# Reshaping a nanobody against a Sulfurovum HPt domain

The target is an HPt domain-containing protein from an unclassified Sulfurovum, and the sequence used here may be just one domain of it.

Target sequence: MQKLIDETEAKAYVFLKEFGFEEDEIVPIVAKGKRDLETTLKNLEQMLSRPEAYSHDQADSILHALKGLLAQMGNKEKAEETEALREHPDRQKMLAWLERSRL

The binder is a 112-residue nanobody (VHH), numbered sequentially along its chain rather than by an antibody scheme.

Starting nanobody: EVQLVESGGGLVQAGGSLRLSCVASGINLNDGLKAWYRQPPGNERDWVATILGDLTTYADSVKGRFTVSRDNAKNTLYLQMNSLEPEDTATYYCWDDEYDIWGQGTLVTVSS

Modelled complex:
């Protein structure tokens, strides 16, 4: 459940250092990125929780936000996975992805 | 459908200035990390500068001489290059992190 967030946090420190950011700059960037990632993942979970609550347009918007956050924090693999979900949207596939990303 | 196009390169004398542009299509320049790189003749591509939101960072070799900025209305990134030196001679590229794409490059030649 926290696994994607923790993995992405670790990657973000390495990634941002390569772009010349100092440690005191990286800390607040990563802190904000973690909060945004957590909020966005919770929004996705709530959207997917019931079939009648599912909105394709809202799910697409949330997945787009996830892609941007993951890429910015250096988790390219997970960012690409979210784009793949947008290409052929399916509620069950999104749920499966979310479960794998938490574990 | 996503594209970056650099322009503004050319021949300039040492001590001179140039401003490079990177026009984006299908990409929101306000979101995520964007960077400038350069490739000197016969060498590998080197990181030059980064913009992330309102934050900018620079390679040591260009600090104080180069400035990155963004014009959101034109969806364009700029690289202002001042006090140019012959070692700044390179093809300059902009890069987008989210899509992992590069422009075609614009050549800057600095003569002594």
């Amino acid at each position: 459940m926290q696994k994607l967030i923790d993995e992405t946090e670790a990657k973000a420190y390495v990634f941002l250092k390569e772009f010349g950011f100092e440690e005191d700059e990286i800390v607040p960037i990563v802190a904000k990125g973690k909060r945004d990632l957590e909020t966005t993942l919770k929004n996705l979970e709530q959207m997917l929780s019931r079939p009648e609550a599912y909105s394709h347009d809202q799910a697409d918007s949330i997945l787009h936000a996830l892609k941007g956050l993951l890429a910015q924090m250096g988790n390219k693999e997970k960012a690409e996975e979210t784009e793949a979900l947008r290409e052929h949207p399916d509620r069950q596939k999104m749920l499966a992805w979310l479960e794998r990303s938490r574990l | 459908e996503v594209q970056l196009v650099e322009s503004g390169g050319g021949l300039v004398q040492a001590g001179g200035s140039l401003r490079l542009s990177c026009v984006a299509s299908g990409i929101n320049l306000n979101d995520g990390l964007k960077a400038w790189y350069r490739q000197p003749p016969g060498n590998e591509r080197d990181w030059v500068a980064t913009i992330l939101g309102d934050l900018t960072t620079y390679a040591d070799s260009v600090k104080g001489r180069f400035t990155v900025s963004r014009d959101n209305a034109k969806n364009t990134l700029y690289l202002q290059m001042n006090s140019l030196e012959p070692e700044d001679t390179a093809t300059y590229y902009c890069w987008d992190d989210e899509y992992d794409i590069w422009g075609q490059g614009t050549l800057v030649t600095v003569s002594s």

The site is mostly helical. One part is greasy, made of the target's Phe15, Leu16, Phe19 and Ile29 plus the loop residues Gly20 and Phe21. The other is a more polar stretch containing His64, Lys67, Gly68, Ala71, Gln72 and Lys76. The starting nanobody meets the greasy part mainly with Leu33 in CDR1, framework Trp47, CDR2 and Trp95 in CDR3, while Asp97 and Glu98 in CDR3 face the polar stretch.

Every structure and outcome here is computed, and none comes from a binding experiment. Each variant is built on, and compared with, the best design so far. Mutations are always in the nanobody.

## Asp97→Asn

This CDR3 mutation is predicted to boost binding, and it is carried forward. Asp97 touches the target's Phe15 and Ala71, hydrogen-bonds to Gln72 and Lys76, and forms a salt bridge with that lysine. Asn97 trades these for a hydrogen bond to the Ala71 backbone. Perhaps an amide, which can donate to a backbone carbonyl, suits this spot better than a charge.

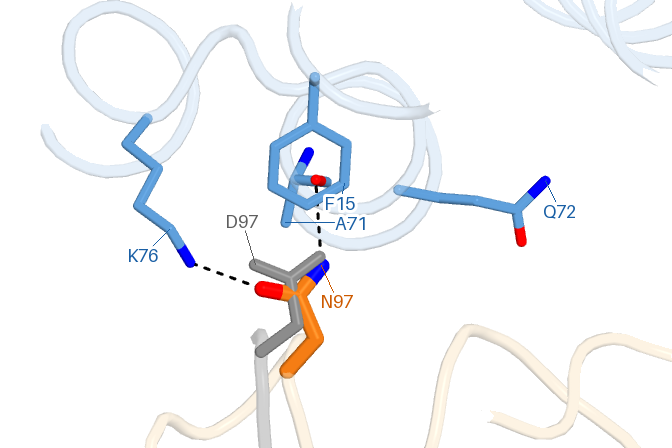
Asp97→Asn near Phe15, Ala71, Gln72 and Lys76, with the old side chain in gray, the new one in orange and target residues in blue. In every panel, a dashed line is a polar contact in that particular model; some don't hold up in repeat predictions, and the text doesn't count them.

## Leu33→Phe + Asp54→Gly

The modelled interaction gets weaker, so the pair is dropped. Phe33 keeps leucine's contacts with the target's Phe15 and Phe19 and adds Leu16 and Phe21. Position 54 in CDR2 has no lasting contact either way, and the nanobody's Tyr99 loses a hydrogen bond to the target's His64. Neither mutation can be singled out.

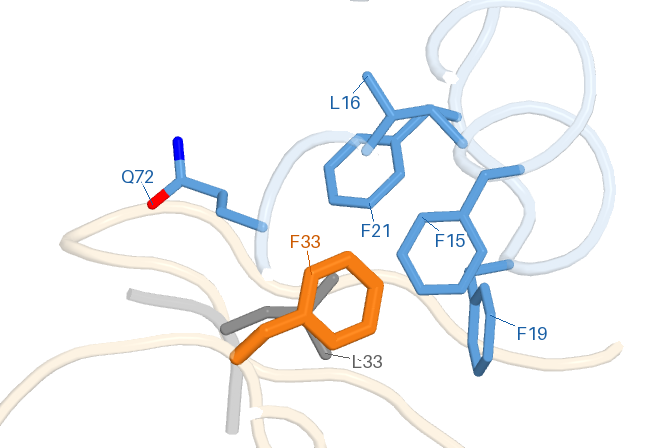
Leu33→Phe among the target's Phe15, Leu16, Phe19 and Phe21.

## Leu33→Phe + Thr50→Arg

Predicted binding falls sharply, and the pair is discarded. No reliable bound arrangement emerges. Thr50 in CDR2 normally rests against the target's Phe19 and Phe21, where a long, charged arginine may be hard to accommodate, though it is not tested alone.

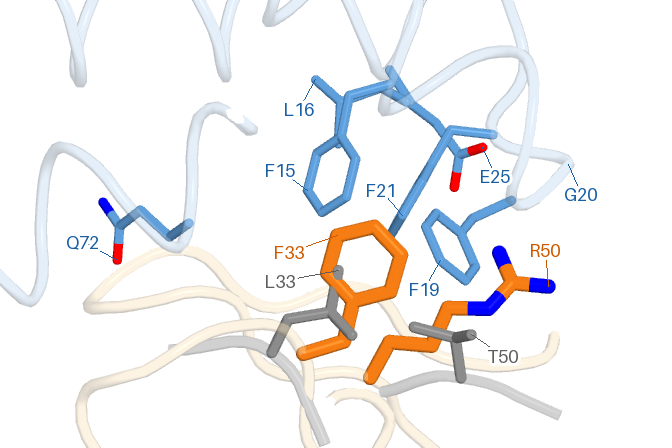
Leu33→Phe + Thr50→Arg near the target's Phe15, Phe19, Phe21 and Glu25.

## Thr50→Val + Thr57→Ile

This variant is predicted to diminish binding greatly and is not kept. The complex cannot be placed with confidence. Both CDR2 threonines lie by the target's Phe21, and Thr57 hydrogen-bonds to the Phe19 backbone. Removing both hydroxyls may leave that backbone without a partner, and isoleucine also adds bulk.

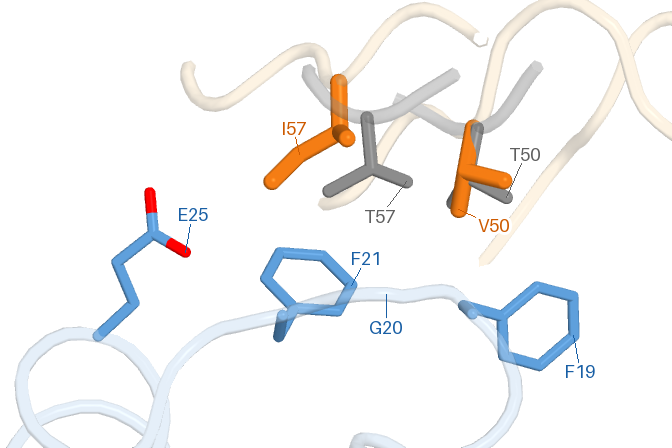
Thr50→Val + Thr57→Ile beside the target's Phe19, Gly20 and Phe21.

## Leu33→Phe + Glu98→Phe

The modelled interaction gets stronger, and both mutations are carried forward. Phe33 retains the target's Phe15 and Phe19 and reaches Gln72. Where Glu98 touches only Gly68, Phe98 spreads across His64, Lys67 and Gly68. Glycine leaves an open patch on a helix, which a flat ring plausibly covers well.

The hydrogen bond to His64 passes from the nanobody's Tyr99 to its Asp31, and Asn97 gains one to the target's Gln72 backbone. The credit belongs to the pair.

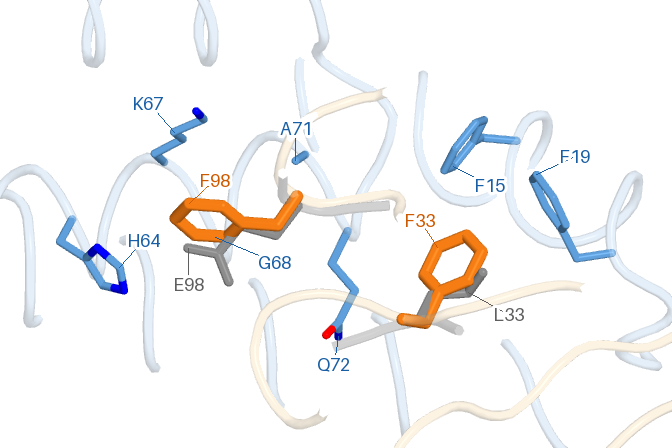
Leu33→Phe + Glu98→Phe with the target's Phe15, Phe19, His64, Lys67, Gly68 and Gln72.

## Phe98→Val

Valine makes the modelled interaction much weaker, so Phe98 stays. Val98 still meets the target's Lys67 and Gly68 but misses His64, which also loses its hydrogen bond from the nanobody's Asp31. Being hydrophobic is apparently not enough without the ring's reach.

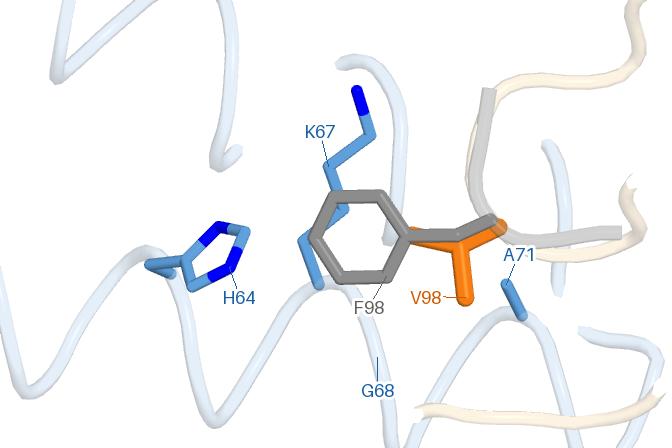
Phe98→Val beside the target's His64, Lys67 and Gly68.

## Leu52→Ile

This CDR2 swap is predicted to diminish binding and is dropped. Both isomers contact the target's Phe21 and Gln72, and some contacts are even gained elsewhere, so the contacts do not explain the loss. Branching nearer the backbone may simply fit less well.

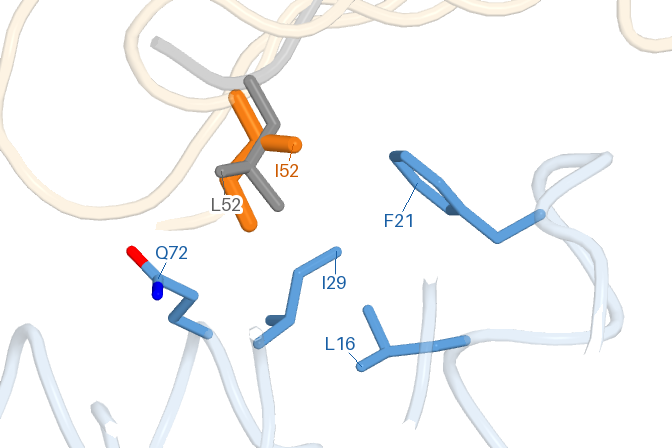
Leu52→Ile near the target's Phe21, Ile29 and Gln72.

## Phe98→Asp

Predicted binding drops steeply, and the mutation is rejected. Asp98 only grazes the target's Lys67, Gly68, Ala71 and Gln72, and the hydrogen bonds from the nanobody's Asp31 to His64 and Asn97 to Gln72 vanish. A nearby lysine does not seem to make an acid a substitute for the ring.

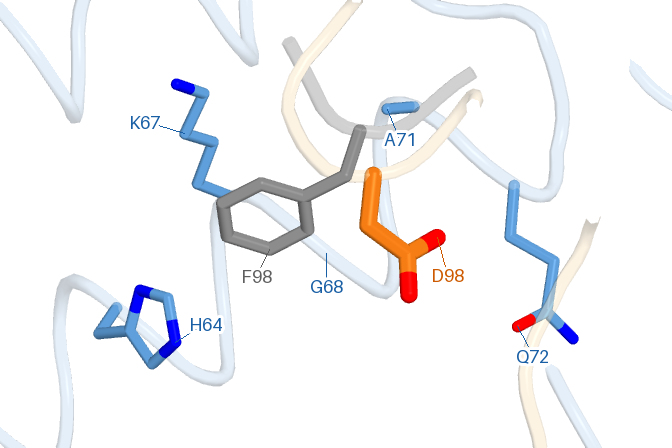
Phe98→Asp facing the target's His64, Lys67, Gly68, Ala71 and Gln72.

## Phe33→Asp

The modelled interaction gets far weaker, so Phe33 is retained. With its ring gone from the target's Phe15, Phe19 and Gln72, no dependable complex is found. Burying a carboxylate against aromatic rings is probably too costly.

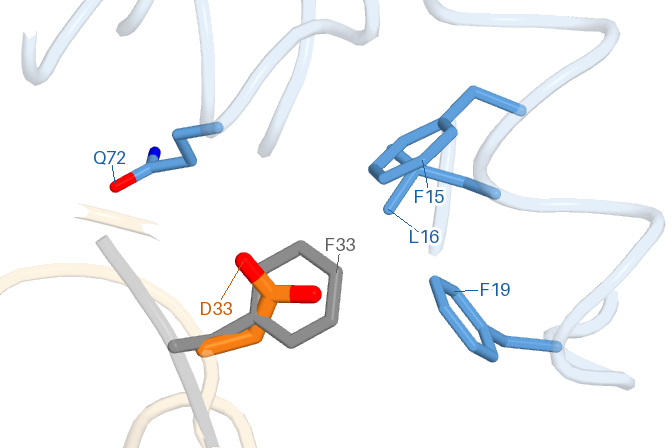
Phe33→Asp next to the target's Phe15, Leu16, Phe19 and Gln72.

## Leu52→Pro

Proline is predicted to diminish binding severely and is not adopted. It holds neither of leucine's contacts with the target's Phe21 and Gln72. The nanobody's Thr50 also loses Phe21 and its Leu55 loses Ile29, suggesting that proline's constrained backbone disturbs the surrounding CDR2.

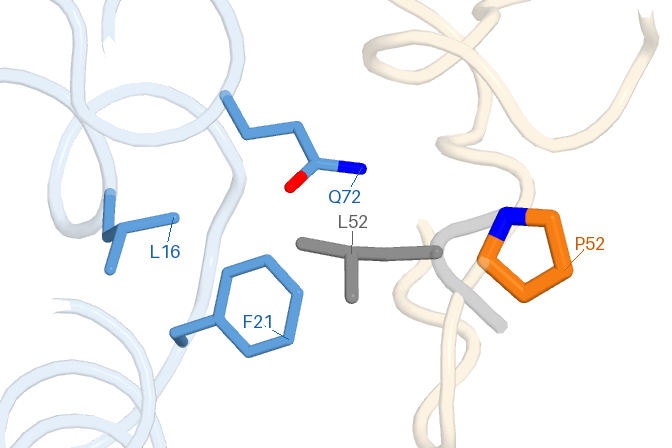
Leu52→Pro near the target's Leu16, Phe21 and Gln72.

## Leu52→Gln

The modelled interaction becomes much weaker, and leucine stays. Gln52 merely brushes the target's Leu16, Phe21 and Gln72, while the nanobody's Asn97 loses its hydrogen bond to Gln72. A polar amide seems a poor match for this largely greasy spot.

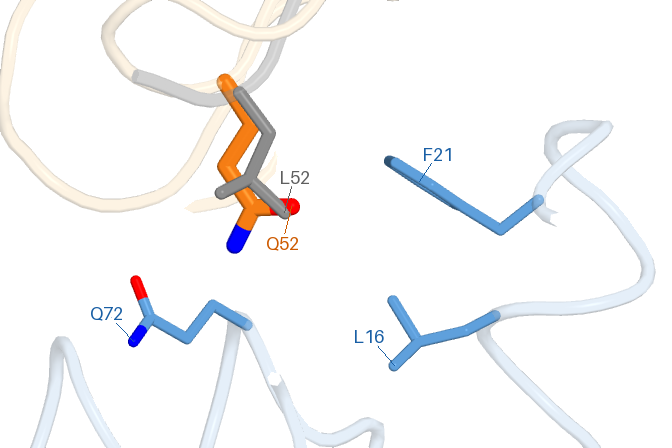
Leu52→Gln alongside the target's Leu16, Phe21 and Gln72.

## Lys34→His

This CDR1 mutation is predicted to boost binding and joins the best design so far. Neither side chain makes lasting contact with the target. Neighboring Phe33 gains the target's Leu16, while the nanobody's Asp31 loses its hydrogen bond to His64. The effect is presumably indirect, perhaps through how the loop sits.

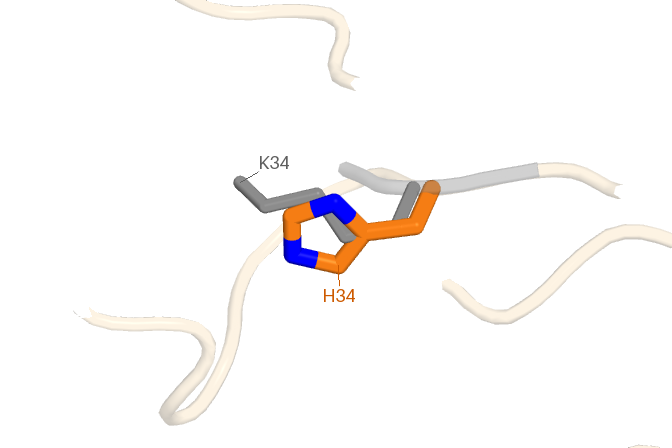
Lys34→His, with no target residue close enough to be drawn.

## Phe33→Tyr + Tyr99→Glu

Predicted binding declines steeply, and both mutations are discarded. No trustworthy bound arrangement remains. Tyrosine adds a hydroxyl where Phe33 nestles among the target's Phe15, Leu16, Phe19 and Gln72, while glutamate replaces a CDR3 ring that only skims Lys67. Either could be responsible.

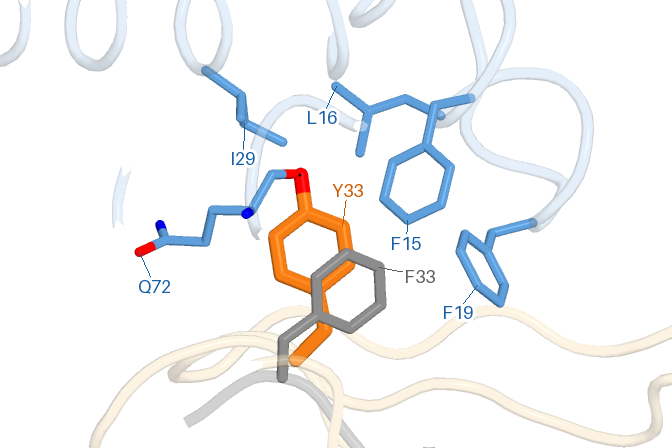
Phe33→Tyr among the target's Phe15, Leu16, Phe19 and Gln72.

## Leu52→Pro

With His34 now present, proline again makes the modelled interaction far weaker and is dropped. Pro52 keeps the target's Phe21 but gives up Ile29 and Gln72. The nanobody's Thr50 loses Phe21 and a hydrogen bond to the Phe19 backbone, and its Ala35 loses Phe19, so the damage again spreads.

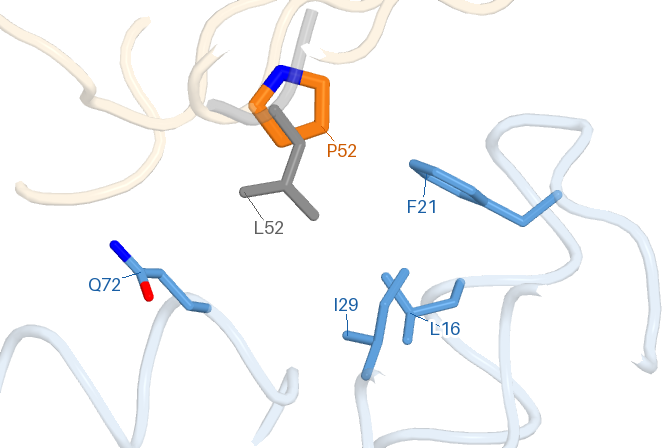
Leu52→Pro near the target's Phe21, Ile29 and Gln72.

## Phe33→Trp

Tryptophan is predicted to diminish binding greatly, so Phe33 remains. Both rings contact the target's Phe15, Leu16, Phe19 and Gln72. However, the nanobody's Ala35 loses its contact with Phe19, and Thr50 its hydrogen bond there. The larger ring may prop the surfaces apart.

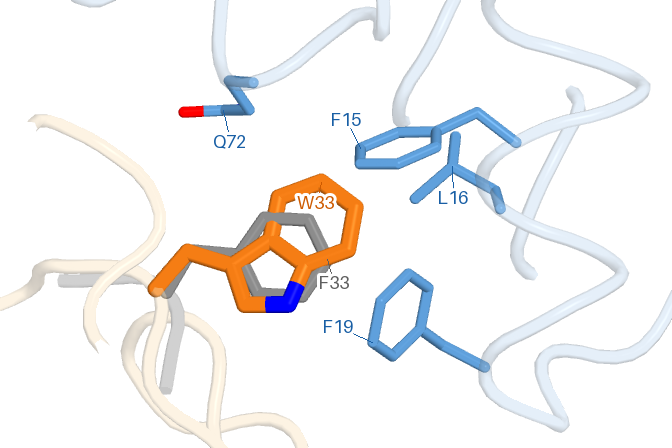
Phe33→Trp against the target's Phe15, Leu16, Phe19 and Gln72.

## Asn28→Thr + Asn30→Gly

Predicted binding is essentially unchanged, and the pair is not carried forward. Neither CDR1 position engages the target steadily before or after, which fits the lack of effect.

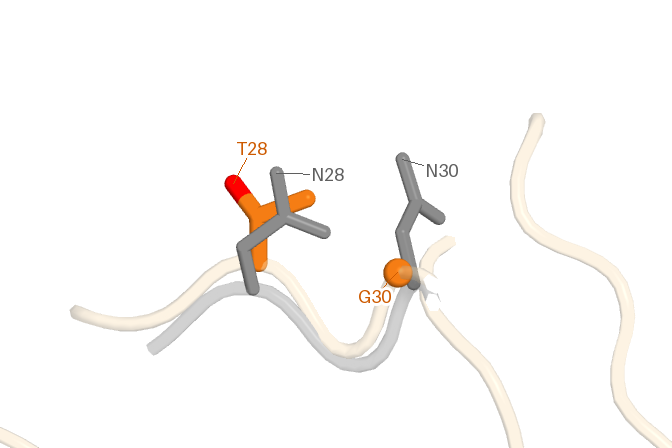
Asn28→Thr + Asn30→Gly, with no target residue near enough to show.

## Thr57→Ser + Asp100→Gln

The modelled interaction gets weaker, and the pair is left behind. Ser57 preserves threonine's hydrogen bond to the target's Phe19 backbone and its contacts with Gly20 and Phe21. In CDR3, Gln100 still touches the target's Lys76 but cannot form the salt bridge that Asp100 makes. The nanobody's Phe33 also loses Leu16, although Asp31 regains His64.

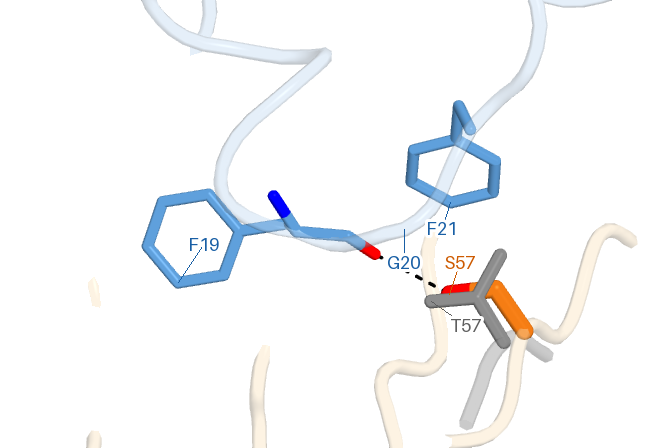
Thr57→Ser beside the target's Phe19, Gly20 and Phe21.

## Thr57→Ser + Phe98→Leu

This combination is predicted to diminish binding sharply and is rejected. Ser57 again keeps threonine's contacts, whereas Leu98 holds only the target's Lys67, giving up His64 and Gly68. The nanobody's Phe33 loses Leu16, and its Ala35 loses Phe19.

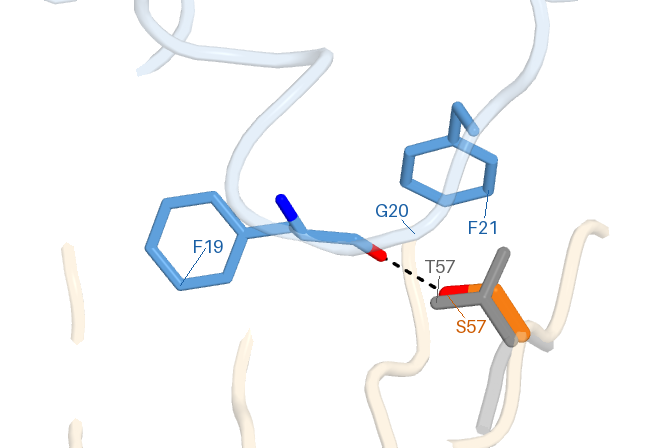
Thr57→Ser next to the target's Phe19, Gly20 and Phe21.

## Thr57→Ser

On its own, serine leaves the modelled interaction about the same, and Thr57 is kept. The hydrogen bond to the target's Phe19 backbone and the contacts with Gly20 and Phe21 survive, so the methyl group looks dispensable. This points to Asp100→Gln and Phe98→Leu as the likely causes of the two preceding losses.

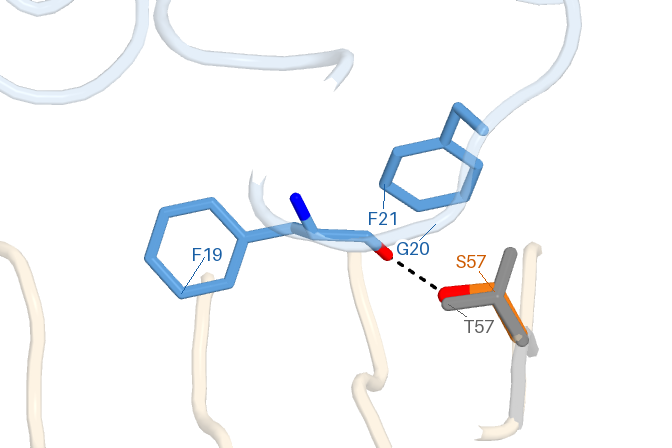
Thr57→Ser with the target's Phe19, Gly20 and Phe21.

## The resulting design

The best design overall carries Leu33→Phe + Lys34→His + Asp97→Asn + Glu98→Phe. It is predicted to bind far better than the starting nanobody, with a confidently modelled interface.

Final nanobody: EVQLVESGGGLVQAGGSLRLSCVASGINLNDGFHAWYRQPPGNERDWVATILGDLTTYADSVKGRFTVSRDNAKNTLYLQMNSLEPEDTATYYCWDNFYDIWGQGTLVTVSS

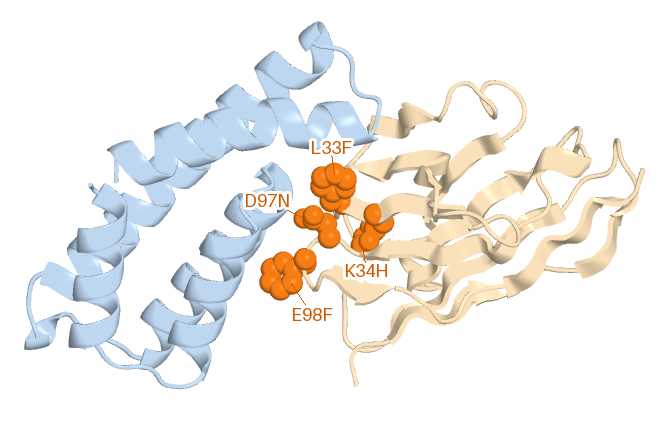
The whole final complex, with the target in pale blue, the nanobody in pale orange and side chains that differ from the start as orange spheres.

## What this target wants from a binder

The predictions favor a snug, mostly hydrophobic fit around the target's Phe19 and Phe21, built from the nanobody's Phe33, Ala35, Trp47, Thr50, Leu52, Leu55, Thr57 and Trp95. Shape matters as well as greasiness: phenylalanine is preferred to tryptophan or aspartate at 33, and leucine to isoleucine, glutamine or proline at 52. Small hydroxyl residues at 50 and 57 hydrogen-bond to the target's Phe19 backbone, with serine an acceptable substitute at 57. Histidine is favored over lysine at 34, despite making no steady contact.

Along the polar stretch, the predictions favor a neutral asparagine at 97 for the target's Ala71 and Gln72 backbone, a phenylalanine at 98 covering His64, Lys67 and Gly68, and probably an acid at 100 to pair with Lys76. They argue against smaller aliphatic or acidic residues at 98, against burying charge in the aromatic patch, and against making both CDR2 threonines hydrophobic at once.